Student: The target is an MmcQ/YjbR family DNA-binding protein: MTVDDFRRIALSLEGAEEGSHMGAVDFRVGGRIFATLASAREGYGNLMLTPEQQRDFVEEAPDLFLAIKGGWGRMGATHIRLAAVQEDVLAGALRAAWKTGLEKSKRSGQAKTKKKKPLHG

The starting binder is a nanobody: QLQLVESGGGLVQAGGSMRLSCAASRNIFIADFGWHRQAPGKQRELVAKIKAGRTSYADSVKGRFTISRDNTKNTVYLQMNSLKVEDTAVYYCAAEPYYEWGVYWGQGTQVTVSS

Backbone model:
């Protein structure tokens, strides 16, 4: 898969929006980053998984998934090797990260006011 | 789309052994896999589950059944030893991918244990 494939699939997810952080493309749902292309030059997409998901992904497919080094990796951030991954695996992995991001955004959103109401009259 | 196809069921005498197979599409990776069974007049029950190499079993089958996975064949197995008449059921393979809500099911395979 390519960077363009990663981007296309990430943006196909409901409510997904493209953004940028520190000069790298990211993808957000409910204001939370679920994926980035910050490691694209190294051949990776990045997924914001939970530590439990990361453990399972890496154990299941160590040739595709690798924990990001340092504190981000300890929090669950995970590389996926774009050149090695097939489309359905990439789509499933992105959807898992998106689902986690959506769930976290709902917990955070309990402190936020509701979105703008339509203007009446 | 994940697809699951069971095989290996049939007739076996009590005390015998049988191995069920569940072939997944070649692109399956991140899922909980399980074997469920449904006996006549009963609700479907979980028998065995495997998640990234970790296994668990219903009390009624512990020590007799073993779930395993062959990563090179995208296949999950249920080895059933010391079979009893009460193990008679339709056995279903199930997968619950992390990336979806819900469960994918196979078509089921009949296991009949005769005394």
């Amino acid at each position: 898969m390519t960077v363009d494939d990663f981007r296309r699939i990430a943006l196909s997810l409901e409510g997904a929006e493209e953004g940028s952080h520190m000069g790298a493309v990211d993808f957000r749902v409910g204001g939370r980053i679920f994926a980035t292309l910050a490691s694209a030059r190294e051949g990776y997409g990045n997924l914001m998984l939970t530590p439990e998901q990361q453990r399972d992904f890496v154990e299941e497919a160590p040739d595709l998934f690798l924990a990001i080094k340092g504190g981000w990796g300890r929090m669950g951030a995970t590389h996926i090797r774009l050149a090695a991954v097939q489309e359905d695996v990439l789509a499933g992995a992105l959807r898992a990260a998106w689902k986690t991001g959506l769930e976290k955004s709902k917990r955070s959103g309990q402190a936020k006011t509701k979105k703008k109401k339509p203007l009446h009259g | 789309q994940l697809q699951l196809v069971e095989s290996g069921g049939g007739l076996v005498q009590a005390g015998g052994s049988m191995r069920l197979s569940c072939a997944a599409s070649r692109n399956i990776f991140i899922a909980d896999f399980g074997w469920h069974r449904q006996a006549p007049g009963k609700q479907r029950e979980l028998v065995a589950k495997i998640k990234a190499g970790r296994t668990s079993y219903a009390d009624s089958v512990k020590g007799r059944f073993t779930i395993s996975r062959d990563n090179t064949k995208n296949t999950v197995y249920l080895q059933m030893n010391s079979l009893k008449v009460e193990d008679t059921a339709v056995y279903y393979c199930a997968a619950e991918p992390y990336y979806e809500w819900g469960v994918y099911w196979g078509q089921g395979t009949q296991v009949t244990v005769s005394s």

Where do they meet?

Tutor: On a mostly helical surface. The target offers acidic Asp56, Glu59 and Glu60, nonpolar Phe57, Phe65 and Val89, and a helix bearing Arg95 and Lys99. Numbering runs sequentially along each chain, with no antibody scheme. The structures, and every verdict on binding, are computed rather than measured. Each variant is built on the incumbent, the best design so far, and compared with it.

Student: Binder Asn27 hydrogen-bonds to target Asp88, Arg54 pairs with target Asp56 and Glu59, and Tyr98 lies against target Gln53, Asp56 and Phe57. With N27S, R54S and Y98K, is binding tightened or loosened?

Tutor: Loosened, by the look of the prediction. No reliable pose emerges. Lost salt bridges and aromatic packing could both matter, but their effects can't be separated.

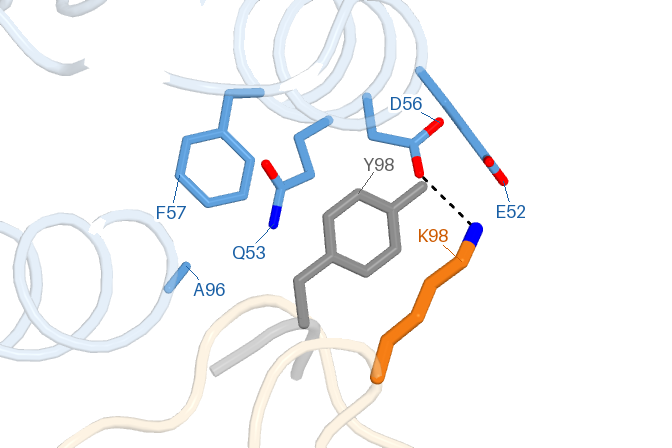
Y98K, with the old side chain gray, the new one orange, and target residues including Gln53, Asp56 and Phe57 blue. Dashes in these pictures mark polar contacts in a single prediction; only those that persist from model to model count as bonds in the text.

Student: Binder Lys51, in CDR2, only grazes target Asp56. Is the K51Y variant a stronger binder?

Tutor: No, it's predicted to be weaker. Its placement is uncertain, though a flexible positive side chain may suit this acidic neighborhood better than a ring.

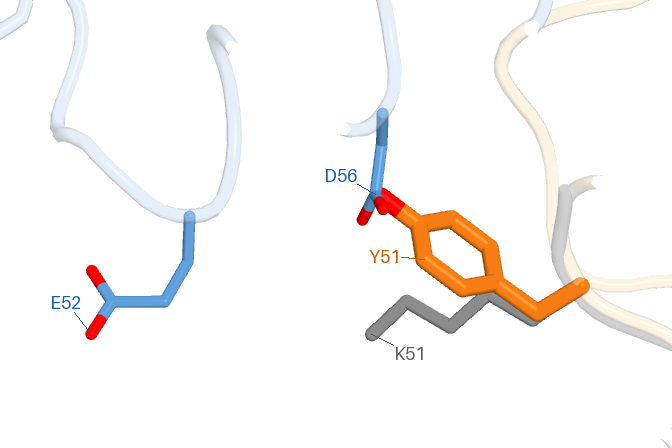
K51Y overlaid on the incumbent's pose, near target Glu52 and Asp56.

Student: Binder Phe29 contacts target Glu60, Phe65 and Val89, while Ala52 and Tyr98 both meet target Asp56. Rate F29Y, A52L and Y98F together as positive, negative or null for affinity.

Tutor: Negative, most likely, and the model can't place the binder with confidence. Burying a hydroxyl at 29, crowding 52 or losing Tyr98's hydrogen bond to target Asp56 might each contribute.

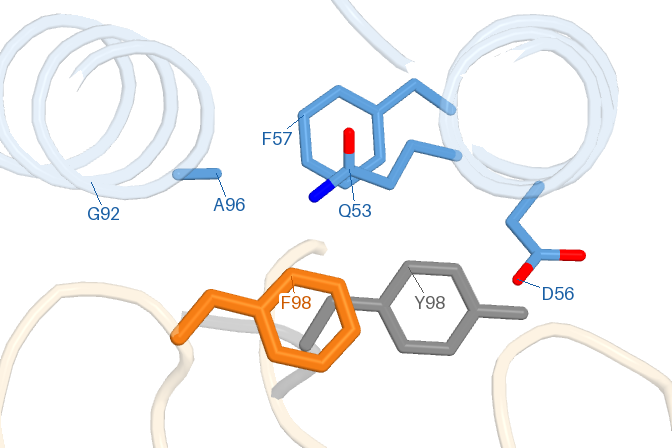
Y98F beside target Gln53, Asp56 and Phe57.

Student: Binder Gly53, in CDR2, has no lasting contact with the target. Say whether G53R raises binding.

Tutor: It does in the prediction, so this variant becomes the incumbent. Arg53 rests against target Glu59 and hydrogen-bonds to its backbone. The long, positive side chain probably reaches an acidic edge that glycine cannot. Elsewhere, binder Tyr99 leaves target Ala96, and binder Asp32 comes near the like-charged target Asp56.

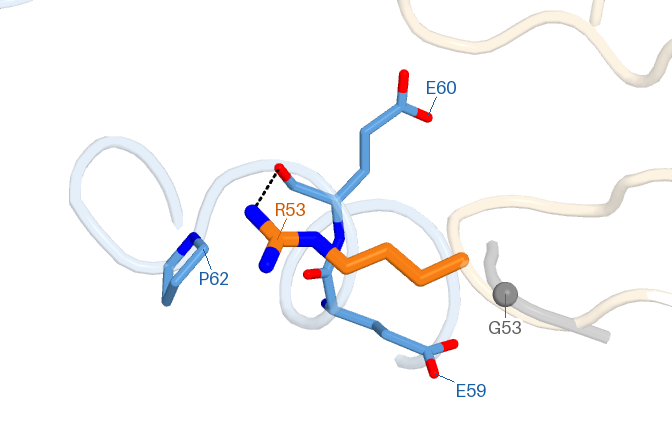
G53R with target Glu59, Glu60 and Pro62.

Student: Binder Lys51 now brushes target Asp56 and Glu59. Does K51L tighten or loosen binding?

Tutor: It loosens it, going by the model. Leu51 sits against target Asp56, but the pose shifts and binder Glu100 loses its salt bridge to target Arg95. As with tyrosine, removing the positive charge may be the cost.

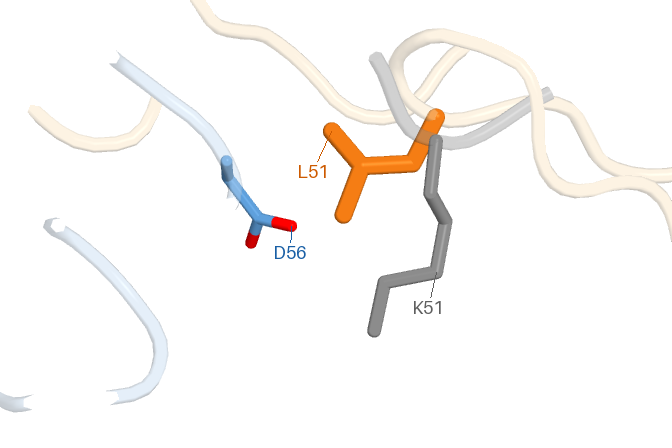
K51L next to target Asp56.

Student: Binder Arg53 holds target Glu59, Tyr98 hydrogen-bonds to target Asp56, and Glu100 pairs with target Arg95. Is the variant with R53E, Y98F and E100F stronger?

Tutor: No, it's predicted to be far weaker, with no dependable pose. Glu53 could repel target Glu59, and the other substitutions remove polar partners, so the blame may be shared.

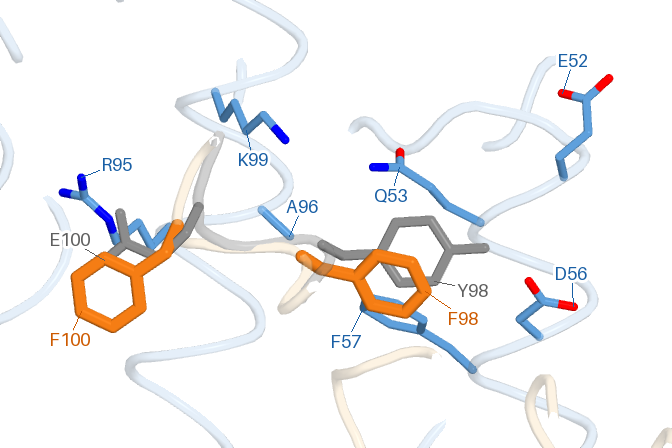
Y98F and E100F overlaid on the incumbent's pose, with target Asp56, Phe57, Arg95 and Lys99.

Student: Binder Arg54 bridges to target Asp56 and Glu59, but also lies near the target's positive Arg55. How does R54Y rate for affinity?

Tutor: Strongly negative, as computed, and the complex is poorly defined. Tyrosine can't form those salt bridges, which apparently outweigh any repulsion from target Arg55.

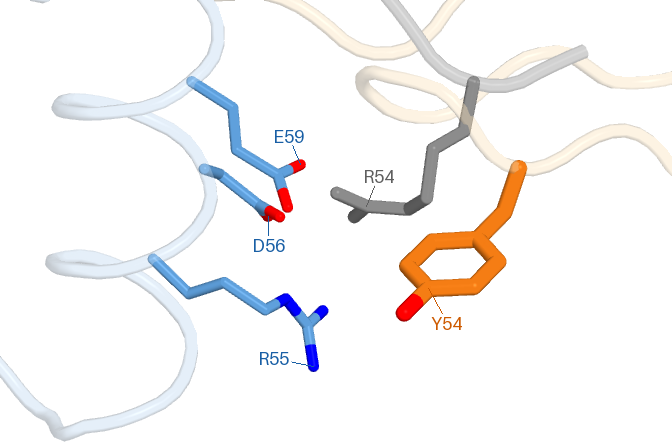
R54Y among target Arg55, Asp56 and Glu59.

Student: In CDR3, binder Trp101 covers target Trp98, Lys99, Leu102 and Glu103, hydrogen-bonding to the last. Say whether W101L raises binding.

Tutor: It doesn't; it lowers predicted binding. Leu101 retains only target Lys99, and binder Tyr99 loses its backbone hydrogen bond to target Arg95. Leucine is probably too small for this patch, and it lacks the indole's hydrogen-bond donor.

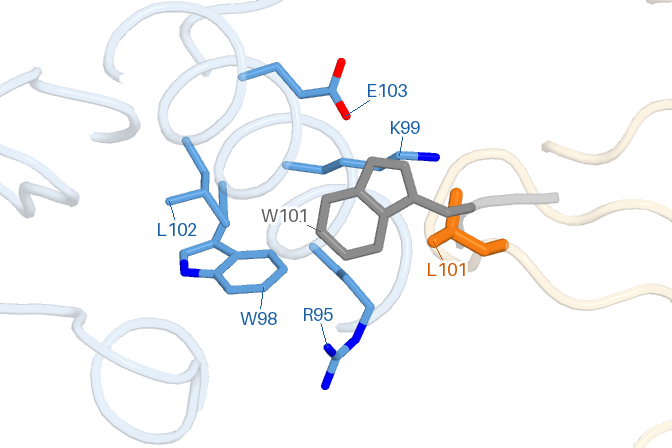
W101L facing target Trp98, Lys99, Leu102 and Glu103.

Student: With W101R at that same patch, is binding tightened or loosened?

Tutor: Loosened, the prediction suggests, with no trustworthy pose. Arginine has length but may be a poor replacement for a broad ring, especially beside the target's positive Lys99.

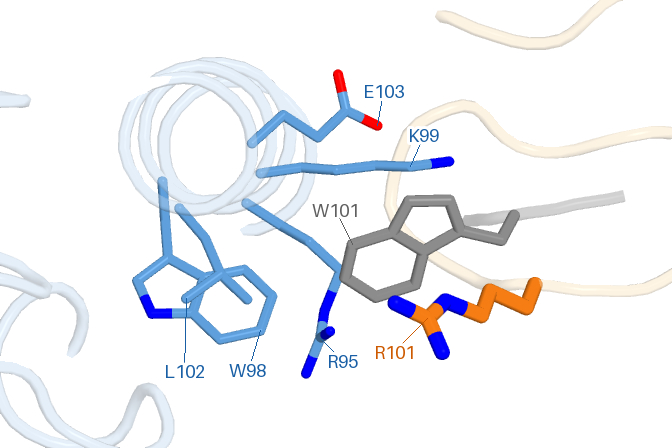
W101R with target Arg95, Trp98, Lys99 and Glu103.

Student: Binder Asn27, Arg53 and Tyr98 hydrogen-bond to target Asp88, Glu59 and Asp56, respectively. Do N27T, R53P and Y98H make a stronger binder?

Tutor: No, a much weaker one is predicted, and its position is unresolved. Proline removes arginine's reach and may distort CDR2, though the other substitutions could also hurt.

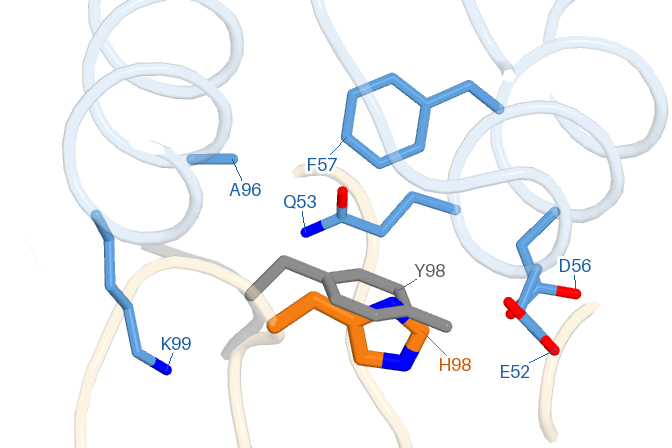
Y98H overlaid on the incumbent's pose, near target Gln53, Asp56 and Phe57.

Student: Binder Phe29 nestles among target Glu60, Ala61, Phe65 and Val89, while Arg54 and Tyr98 share target Asp56. Rate F29Y, R54F and Y98R for affinity.

Tutor: Strongly negative, most likely; the model settles on no clear arrangement. Losing Arg54's salt bridges might be enough, judging by R54Y, but this variant doesn't isolate that.

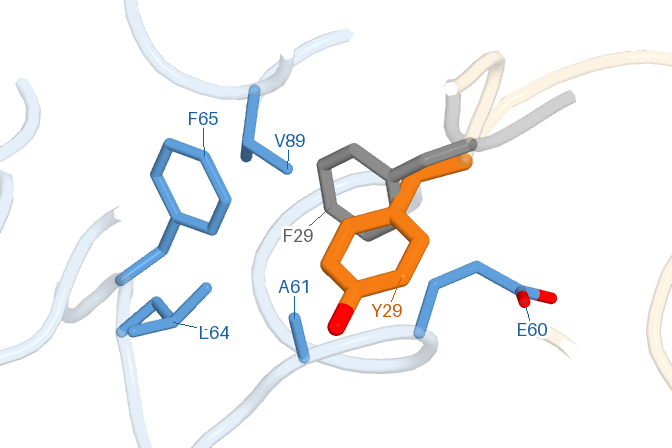
F29Y among target Glu60, Ala61, Phe65 and Val89.

Student: Binder Tyr99 lies against target Gly92 and Arg95. Say whether Y99D raises binding when R54N and Y98V also replace those two partners of target Asp56.

Tutor: It doesn't; the combination lowers computed binding. Asn54 has no stable contact, Val98 meets target Phe57 and Ala96, and Asp99 keeps the tyrosine's contacts. The loss plausibly comes from letting go of the acidic patch.

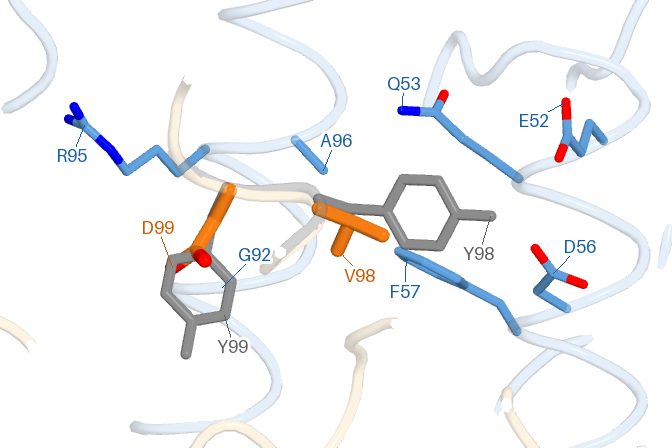
Y98V and Y99D with target Asp56, Phe57, Gly92, Arg95 and Ala96.

Student: Binder Trp101 still spans the target helix from Trp98 to Glu103. With W101D, is binding tightened or loosened?

Tutor: Loosened, by the look of the model. Asp101 forms a salt bridge with target Lys99, but the wider packing goes, as does binder Tyr99's backbone hydrogen bond. Nonpolar, positive and negative replacements all fall short, suggesting that the large ring matters.

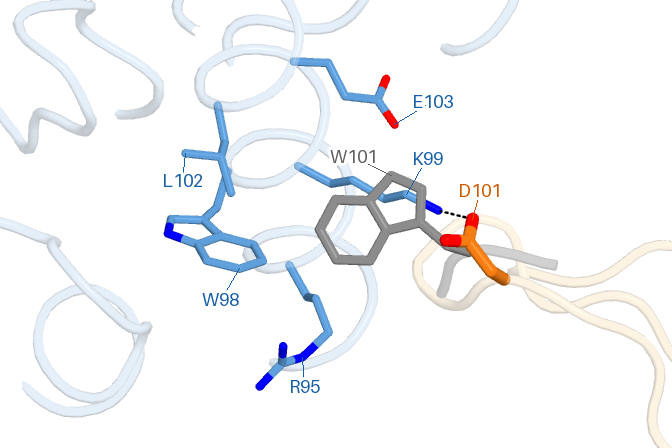
W101D beside target Trp98, Lys99, Leu102 and Glu103.

Student: Binder Ala52 is tucked against target Asp56 and Glu59. Is the A52Y variant a stronger binder?

Tutor: No, it's expected to be far weaker. There is no convincing pose to inspect, but a space that fits a methyl group may have no room for tyrosine.

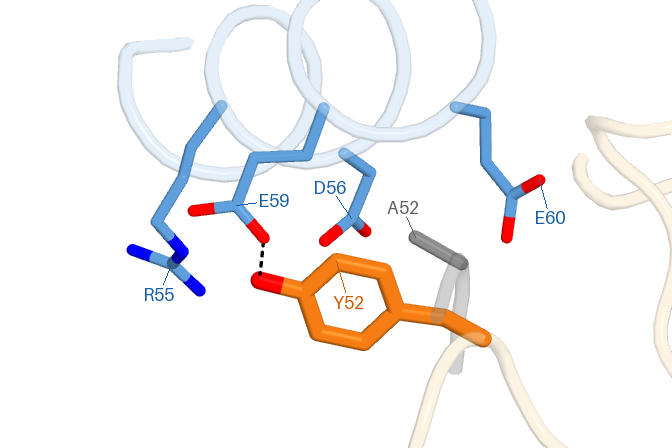
A52Y with target Arg55, Asp56, Glu59 and Glu60.

Student: Binder Asn27 bonds to target Asp88, Tyr98 meets target Gln53, Asp56 and Phe57, and Tyr99 meets target Gly92 and Arg95. Rate N27F, Y98N and Y99N for affinity.

Tutor: Positive, most likely, on the prediction, and all three join Arg53 in the incumbent. Phe27 lies against target Asp88 and Val89, while Asn98 keeps only target Phe57. Asn99 preserves the backbone bond to target Arg95 and also touches Ala96. Binder Phe29 gains target Phe57, though Glu100 loses its salt bridge. Added packing may outweigh the losses, but no single substitution can take the credit.

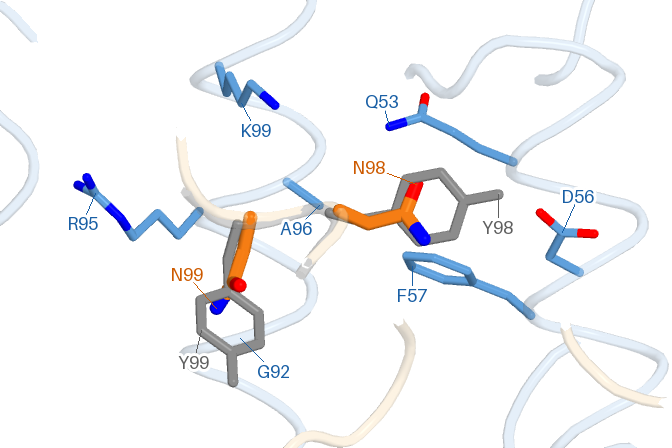
Y98N and Y99N near target Asp56, Phe57, Arg95 and Ala96.

Student: Binder Phe27 now touches target Asp88 and Val89, Ala52 touches target Asp56, and Asn98 touches target Phe57. Say whether F27D, A52G and N98H raise binding.

Tutor: They don't; predicted binding drops sharply, and the pose is in doubt. Asp27 might repel target Asp88, and Gly52 might slacken CDR2. Histidine's share is unknown.

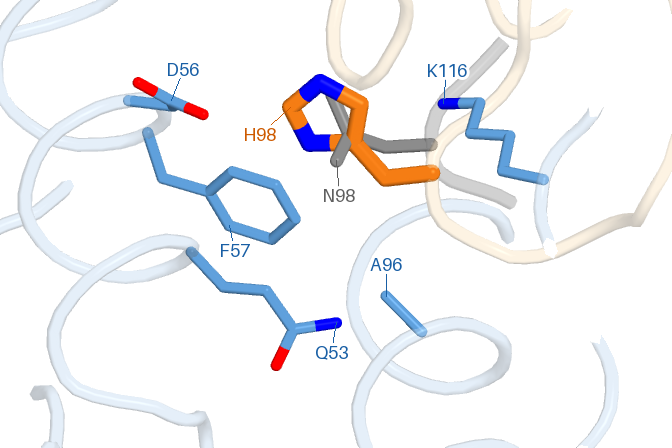
N98H beside target Gln53, Asp56 and Phe57.

Student: Binder Phe29 contacts target Phe57 and Phe65, Ile30 contacts target Phe57 and Glu60, and Asn99 contacts target Arg95 and Ala96. With F29Y, I30L and N99E, is binding tightened or loosened?

Tutor: Greatly loosened, according to the model, which offers no firm placement. Every variant containing F29Y fares worse, perhaps because its hydroxyl enters a nonpolar patch, but it always comes with other substitutions.

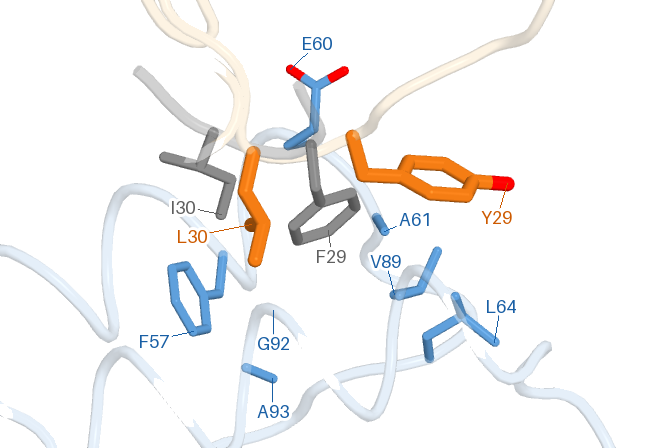
F29Y and I30L among target Phe57, Glu60, Leu64 and Val89.

Student: Binder Phe27 still rests on target Asp88 and Val89, and Asn98 on target Phe57, while binder Asp32 has no steady partner. Is the variant with F27N, D32I and N98Y stronger?

Tutor: Yes, it's predicted to be stronger and becomes the incumbent. Tyr98 regains target Gln53 and Asp56, hydrogen bond included. Asn27 only skims target Asp88, and Ile32 just reaches target Leu119. Restoring the ring and removing a negative charge near the acidic patch may both help, though neither is isolated.

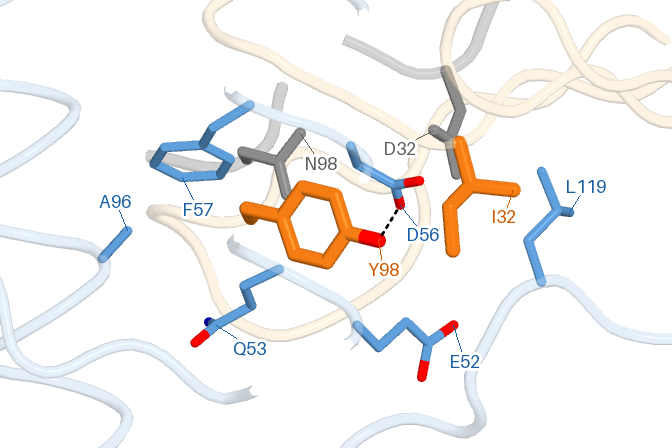
N98Y and D32I with target Gln53, Asp56, Phe57 and Leu119.

Student: Which design is best overall?

Tutor: That incumbent: QLQLVESGGGLVQAGGSMRLSCAASRNIFIAIFGWHRQAPGKQRELVAKIKARRTSYADSVKGRFTISRDNTKNTVYLQMNSLKVEDTAVYYCAAEPYNEWGVYWGQGTQVTVSS

It differs from the start by D32I, G53R and Y99N. Its predicted binding is far better, and its interface is confidently modelled.

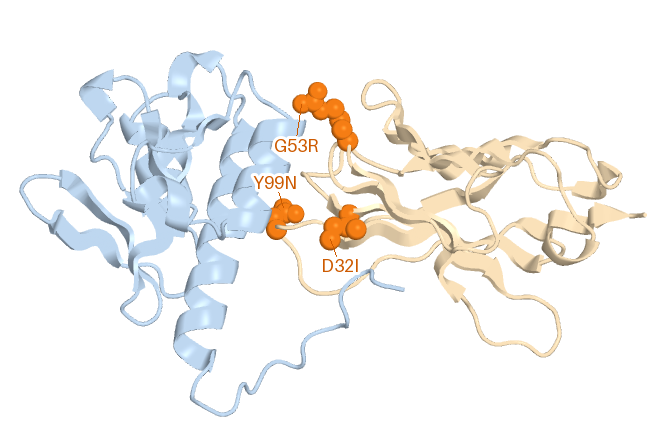
The whole final complex, with the target pale blue, the binder pale orange, and side chains that differ from the start as orange spheres.

Student: So what does this target want from a binder?

Tutor: The predictions favor positive side chains facing its acidic helix. In the best design, binder Arg54 pairs with target Asp56 and Glu59, Lys51 with target Glu52, and framework Arg69 with target Glu60. Arginine is also favored over glycine at binder position 53, although its contact isn't evident in the final complex. Neighboring position 52 appears to need something small, like alanine.

They also favor nonpolar and aromatic packing: binder Phe29, Ile30 and Tyr98 around target Phe57, and Trp101 across target Trp98, Lys99 and Leu102, with a hydrogen bond to Glu103. Tyr98 isn't indispensable, since one improved variant has asparagine there. Binder position 99 keeps its backbone bond to target Arg95 with several side chains, and binder His36, Ala94 and Glu96 gather around target Leu119.

What they disfavor is replacing binder Lys51 or Arg54 with uncharged residues, adding bulk at 52, or giving up the ring at 101. Less certainly, they also argue against tyrosine at 29 and against acidic side chains opposite the target's own.